Client: My starting design is a nanobody against a putative quinol monooxygenase from Phenylobacterium sp.

Target: MAVIGLAVLLPSAEGRDAVMKALRDAVPKFHAEAGCELYALHESGDEIVIIEKFTDTASLDLHASGEALKAMRRAMKGLVEVKRSEVLNPLPIGGDAGVL

Nanobody: EVQLVESGGGLVQAGGSLGLSCSASGLNFRYSIMGWYRQAPGKQREFVARITSAGTTTYADTVKGRFTISRDNAKNTVYLQMNSLKPEDTAVYYCSSFWSAPLEYWGQGTLVTVSS

A model of the two together, with the target as the first chain:
């Protein structure tokens, strides 16, 4: 079953450029990981909002333990607050337009 | 707020057994990779065991065959069963958690002392 995640990050004012660089470096590598179906960055005010989709829990585990995410964590250490980090349960209404 | 709380530490004789647990709250436990690390006095923290959200386990060479990690997603709890304990296993044992978010979470630790 697909795993759909939401993350909301708030970089410190001083750390914002470094956090954005870390994301730019990492996100293409996440896209190349087996089972990464979506990893999409958004801004909302000062917050960075990430919507992600993985094929299954094995694909999520691959991402979570992968070298790209480890490198991103090191680069962001002390520079970012995680405001939300959740798995979303789909409520599919309609056809394809109601599903990520 | 994420909290990881270890319990089950104590004094045990060499050759004995001890079970540790780590209760987690405030995180997506079912989707998290859970792990145990330990730190002996004057030494660096070292990896002990890890269990993925899919249930795949990995062990440090020094504990293979003696320690077993497991998880209970209904209770948001990870366990470390430690058998055939040696004085070298004396350490503070820490629970860890991470998933896709850019942070790792750690417990406060529980002391295990193995006497000869």

How does it sit?

Consultant: All structures and outcomes here are computed, with no experimental check. Numbering runs sequentially along each chain. In CDR1, Asn28 hydrogen-bonds to the target's strand backbone at Ser85 and Val87, while Tyr31 and Ile33 lean on a helix. CDR2 surrounds the target's Asp61 on that helix. CDR3 spans helix and strand, with Trp99 against the target's Leu60 and Ser85 to Val87, Ser100 bonded to its Glu52, and Glu104 paired with its Arg73.

Client: Does the nanobody attach better after Leu103Phe?

Consultant: No, it is predicted to attach less well, so Leu103 stays. This CDR3 leucine rests on the target's Val82. The ring reaches Val80 too, but may suit that small hydrophobic patch poorly.

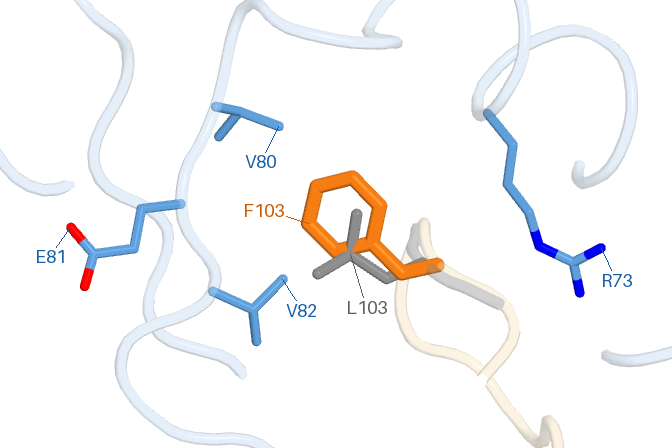
Leu103Phe beside Val80 and Val82, with the old side chain gray, the new one orange and target residues blue. Throughout, dashed lines are the polar contacts of just the one model drawn; only those that persist from model to model count as bonds in the text.

Client: How is binding affected by Phe98Leu?

Consultant: Positively, in the prediction, and this mutant becomes the parent sequence. The CDR3 phenylalanine lies against the target's Ala64 and Arg73, which leucine only grazes. Shedding bulk may let the loop settle.

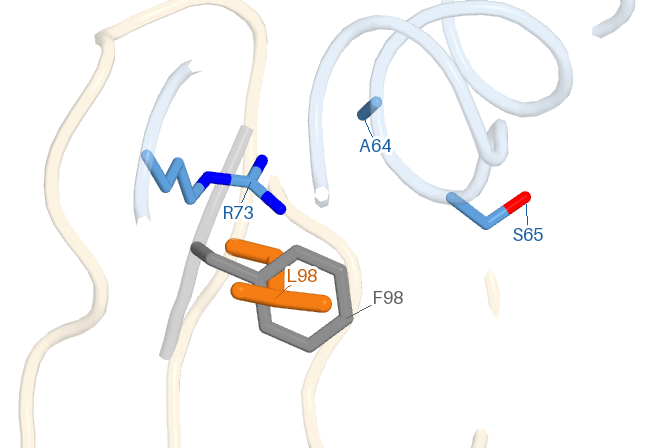
Phe98Leu near the target's Ala64 and Arg73.

Client: Would dropping Thr52Phe from the panel mean missing a better binder?

Consultant: Yes, predicted binding improves, so it carries forward. Position 52 in CDR2 gives up its hydrogen bond to the target's Asp61 but still presses against it, and the binder's Ala54 gains contact with the target's Ala58. Broader surface coverage may outweigh that bond.

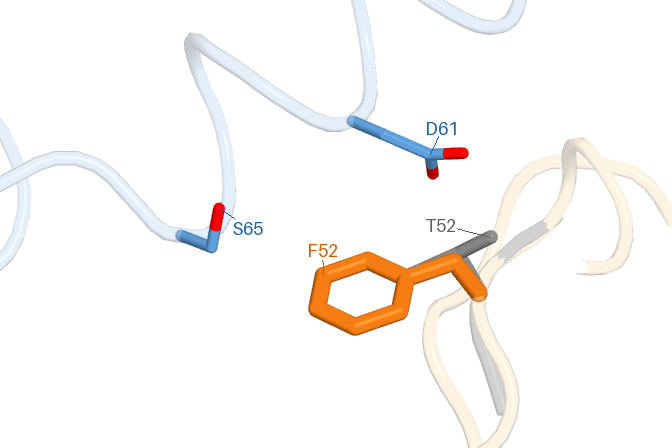
Thr52Phe near the target's Asp61 and Ser65.

Client: Does Asn28Trp retain, exceed or fall short of the parent sequence's binding?

Consultant: It retains it, as modelled, and Asn28 stays. Tryptophan keeps the backbone bond to the target's Ser85 and trades the one to Val87 for a bond to Glu86, apparently an even exchange.

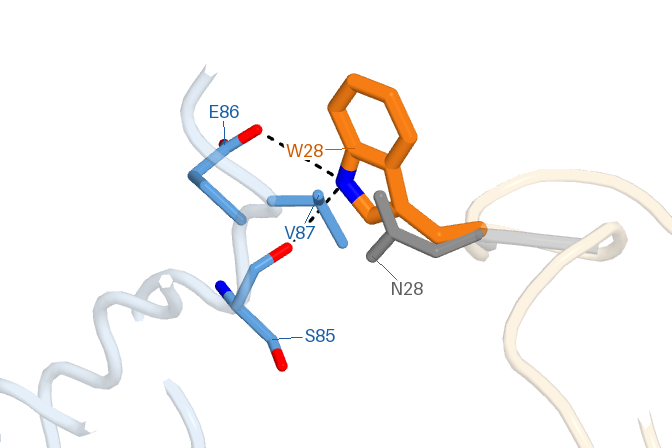
Asn28Trp along the target's Ser85, Glu86 and Val87.

Client: Is Trp99Ser bad news for binding?

Consultant: No, good news: predicted binding rises, and we adopt it. Serine keeps the backbone bond to the target's Arg73 but loses tryptophan's hold on Ser85 to Val87. The binder's Asn28 also loosens from that strand, while Ala54 meets the target's Thr57. Contacts alone don't explain the gain; perhaps the large ring strains the fit.

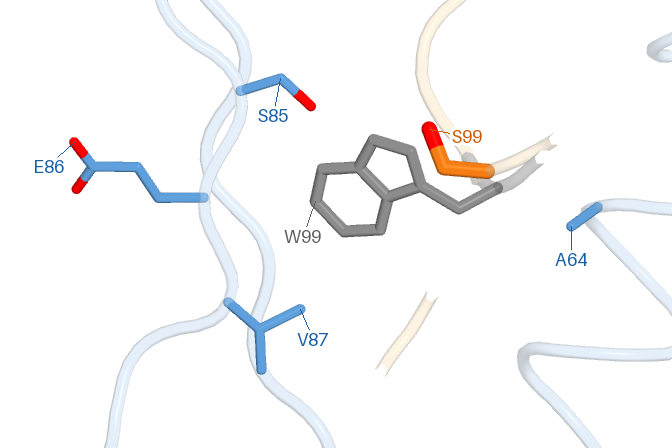
Trp99Ser near the target's Ser85, Glu86 and Val87.

Client: Does Ala54Val make it attach better?

Consultant: No, computed attachment is about as before, so Ala54 stays. Both residues touch the target's Thr57 and bond to Asp61 through their backbone. Valine adds Ala58, to no evident benefit.

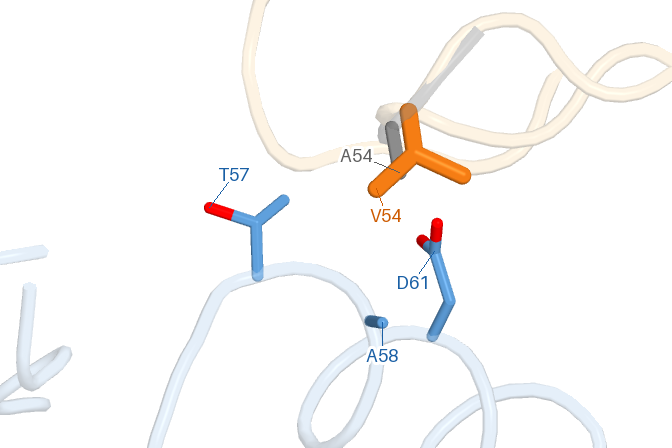
Ala54Val beside the target's Thr57, Ala58 and Asp61.

Client: What does Ser53Asn do to binding?

Consultant: The predicted effect is strongly negative, so Ser53 stays. Serine grips the target's Asp61 through both backbone and side chain, whereas the mutant cannot be placed reliably. Asparagine is probably too big here.

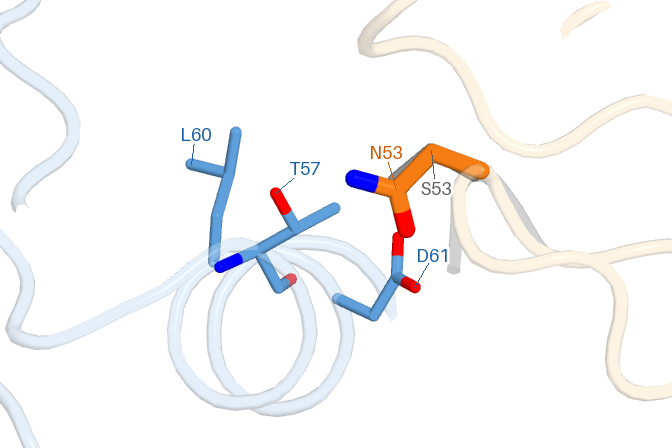
Ser53Asn laid onto the earlier pose, near the target's Leu60 and Asp61.

Client: Would I miss a better binder by skipping Ser100Pro?

Consultant: No, drop it; modelled binding declines sharply. Proline touches the target's Leu60 but loses serine's hydrogen bond to Glu52. It has no donor to offer the carboxylate and may also distort CDR3.

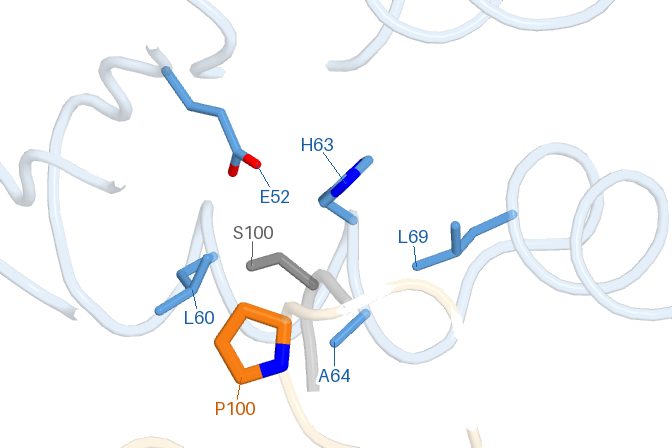
Ser100Pro near the target's Glu52, Leu60 and His63.

Client: Where does Ala54Ser stand against the parent sequence?

Consultant: Level in predicted binding, so we keep alanine. The hydroxyl adds a hydrogen bond to the target's Asp61, while contact with Thr57 disappears. The two may cancel.

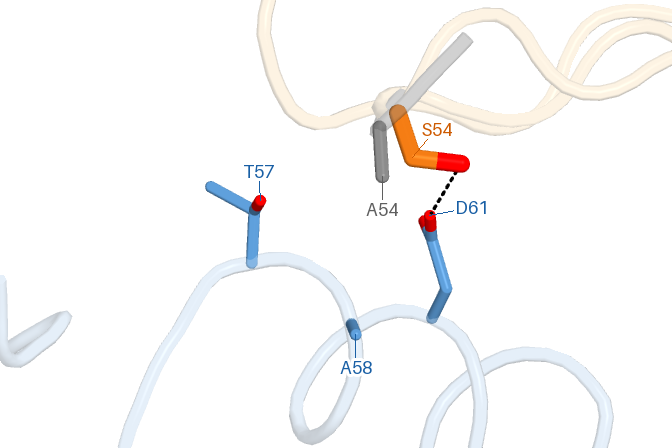
Ala54Ser beside the target's Thr57 and Asp61.

Client: Does Ser100Asn spell trouble?

Consultant: Yes, binding is expected to suffer, and serine stays. Asparagine still bonds to the target's Glu52 and adds Ser85, but the binder's Ala54 leaves the target's Thr57. With the proline result, this suggests the site needs a donor that is also small.

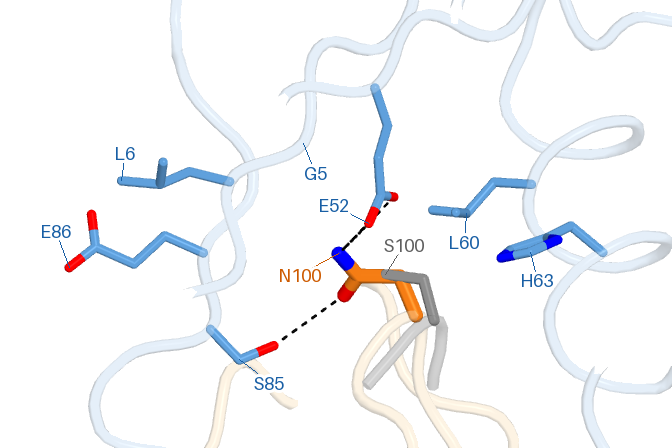
Ser100Asn near the target's Glu52 and Ser85.

Client: Does it attach better with Ile33Val + Leu98Pro + Leu103Ala?

Consultant: No, far less well by prediction, so none is kept. In the parent sequence, Ile33 covers the target's Asp61, Ala64 and Ser65, Leu98 brushes Ala64 and Arg73, and Leu103 meets Val82. The mutant has no dependable placement. Lost hydrophobic surface or a proline kink could be responsible; we can't separate them.

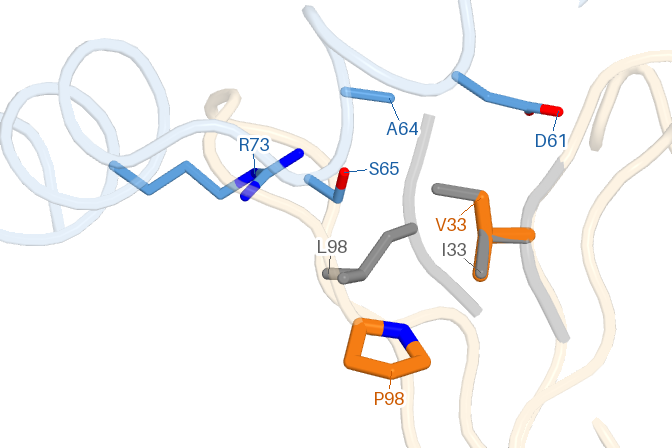
Ile33Val and Leu98Pro laid onto the earlier pose, near the target's Asp61, Ala64 and Arg73.

Client: How does binding respond to Ala54Phe?

Consultant: Very negatively, in the prediction, and alanine remains. It nestles against the target's Thr57 and Asp61, while phenylalanine yields no trustworthy arrangement. Since valine and serine are tolerated, the ring probably exceeds the available space.

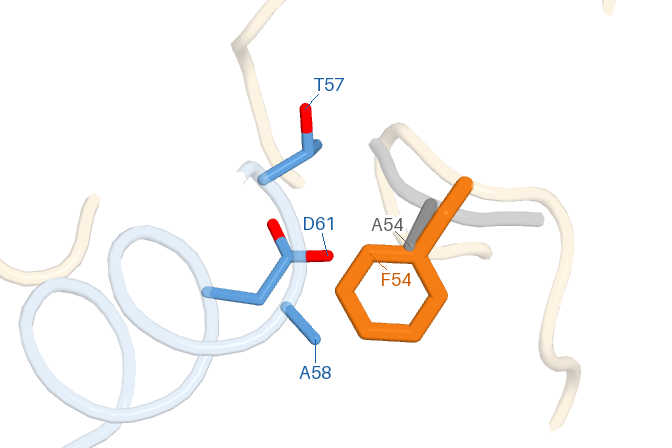
Ala54Phe laid onto the earlier pose, near the target's Thr57, Ala58 and Asp61.

Client: If I omit Leu98Ile, do I lose a better binder?

Consultant: Yes, it is predicted to bind better and joins the parent sequence. Leucine only skims the target's Ala64 and Arg73, but isoleucine sits firmly against Arg73. Branching nearer the backbone may suit the arginine's hydrocarbon stem.

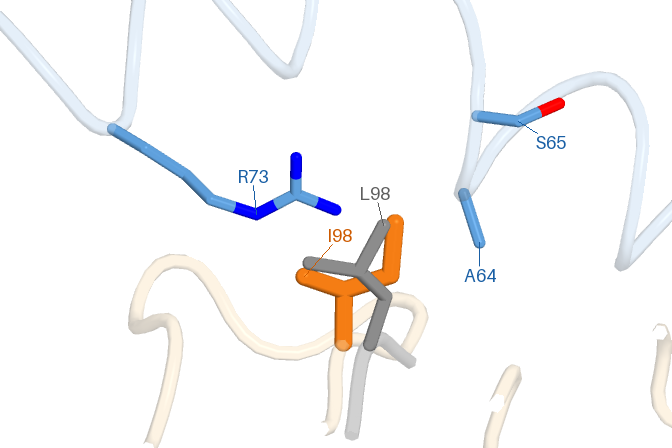
Leu98Ile near the target's Ala64 and Arg73.

Client: Does Tyr31Phe + Phe52Asn + Ile98Val match, beat or trail the parent sequence?

Consultant: It trails far behind in computed binding and is discarded. Each position keeps its target partners: 31 has Leu60 and Val87, 52 has Asp61, and 98 has Arg73. However, the binder's Ala54 loses both Thr57 and its bond to Asp61 on the target. CDR2 may be slipping, though no single substitution can be blamed.

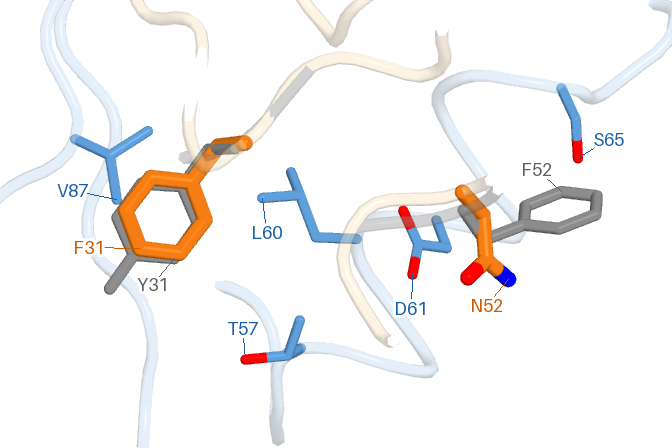
Tyr31Phe and Phe52Asn near the target's Leu60, Asp61 and Val87.

Client: Is Leu103Phe bad news in the current parent sequence?

Consultant: Yes, predicted binding suffers again, and leucine stays. The ring once more extends from the target's Val82 to Val80, so the intervening substitutions don't seem to make its bulk more welcome.

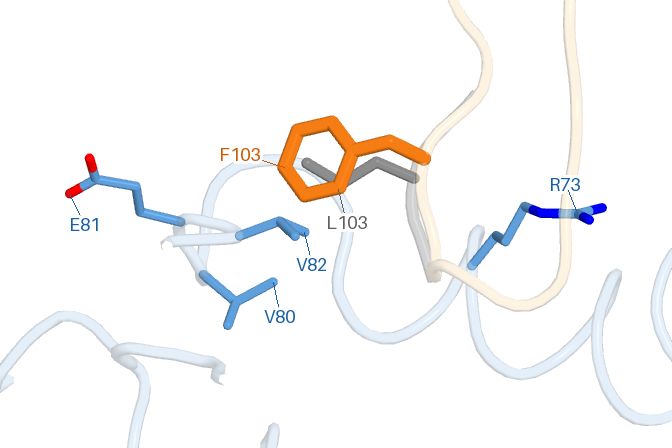
Leu103Phe beside the target's Val80 and Val82.

Client: Is attachment better after Ser53Ala + Ala101Thr + Leu103Val?

Consultant: Yes, it is predicted to attach better, and all three carry forward. Ala53 loses the hydroxyl bond to the target's Asp61 but keeps the backbone one. Thr101 rests on the target's Val82, which alanine scarcely reaches; Val103 keeps that contact and Pro102 loses it. The binder's Tyr31 gains the target's Val3 and Thr57, and Ala54 gains its Ala58. The fit may be snugger, but credit belongs to the set.

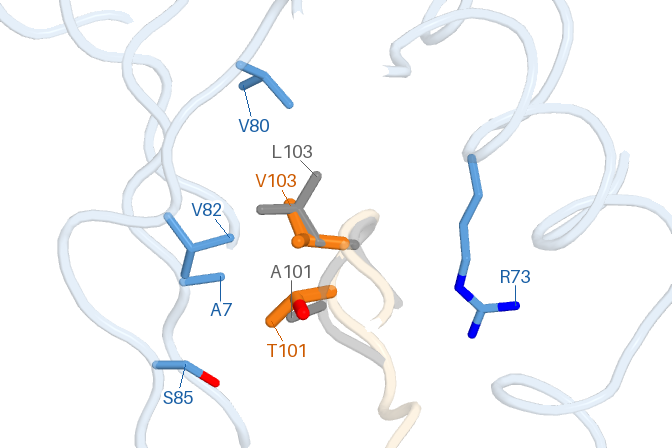
Ala101Thr and Leu103Val around the target's Val82.

Client: What effect does Asn28Pro + Thr57Ile + Thr58Glu have on binding?

Consultant: Hardly any is predicted, so the parent sequence stands. Position 28 now only brushes the target's strand, with either residue, and the binder's CDR2 positions 57 and 58 make no lasting contact before or after. Tyr31 loses the target's Thr57, at no apparent cost.

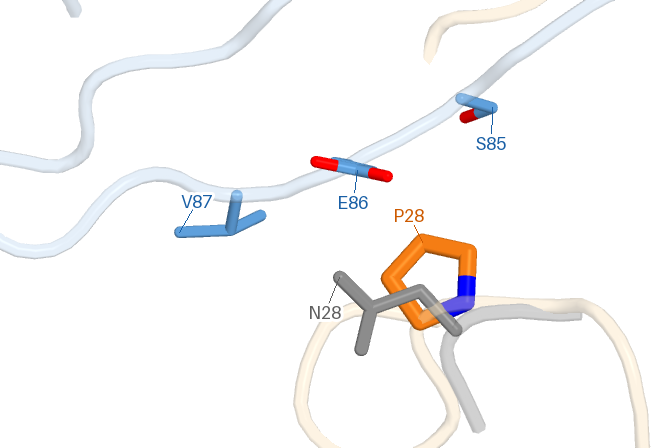
Asn28Pro near the target's Ser85 and Val87.

Client: Would leaving out Ile98Gln cost me a better binder?

Consultant: No, drop it; expected binding declines. Glutamine still lies against the target's Arg73, and the binder's Glu104 gains a salt bridge to that arginine, but Tyr31 loses the target's Thr57. A compact nonpolar side chain seems to serve better at 98.

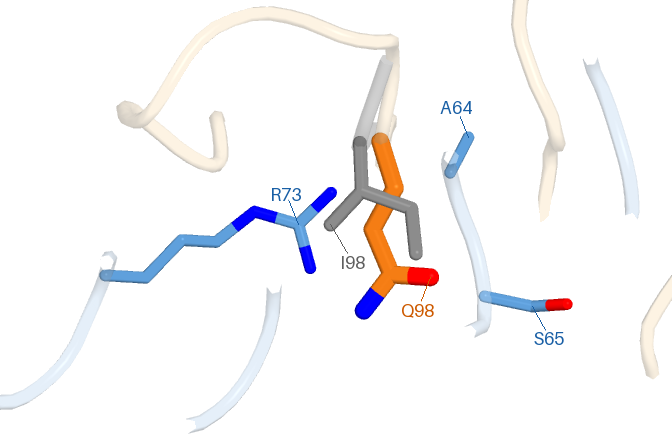
Ile98Gln near the target's Ala64 and Arg73.

Client: Which design is best overall?

Consultant: The one carrying Thr52Phe + Ser53Ala + Phe98Ile + Trp99Ser + Ala101Thr + Leu103Val. It is predicted to bind far better than the start, with a confidently modelled interface.

Final sequence: EVQLVESGGGLVQAGGSLGLSCSASGLNFRYSIMGWYRQAPGKQREFVARIFAAGTTTYADTVKGRFTISRDNAKNTVYLQMNSLKPEDTAVYYCSSISSTPVEYWGQGTLVTVSS

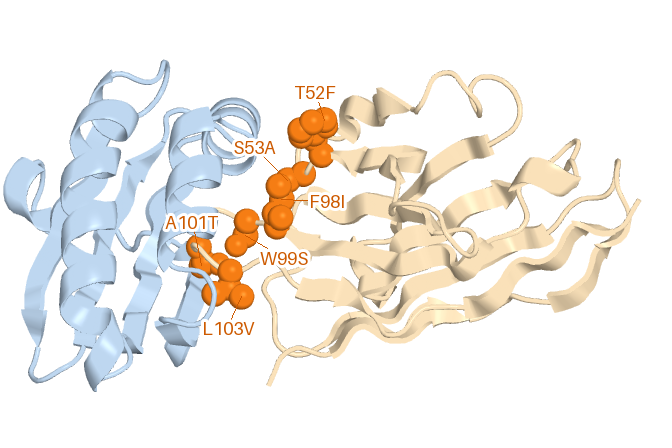
The final complex, target pale blue and binder pale orange, with side chains that differ from the start as orange spheres.

Client: So what does this target want from a binder?

Consultant: The predictions favor compact residues where the loops come closest. Around the target's Asp61, they favor phenylalanine at binder position 52 and small residues at 53 and 54, whose backbones supply the hydrogen bonds. Tyr31 and Ile33 cover the same helix, though neither is varied alone.

In CDR3, they favor isoleucine at 98 against the target's Arg73, serine at 99 with its backbone bonded to that arginine, and serine at 100 as a small donor for Glu52. Thr101, Pro102 and Val103 provide modest side chains for the target's hydrophobic Leu9, Met76 and Val82.

They disfavor large rings at binder positions 54, 98, 99 and 103, asparagine at 53 or 100, proline at 100 and glutamine at 98. Extra contacts or hydrogen bonds are no guarantee of better predicted binding; fitting the available space appears to matter more.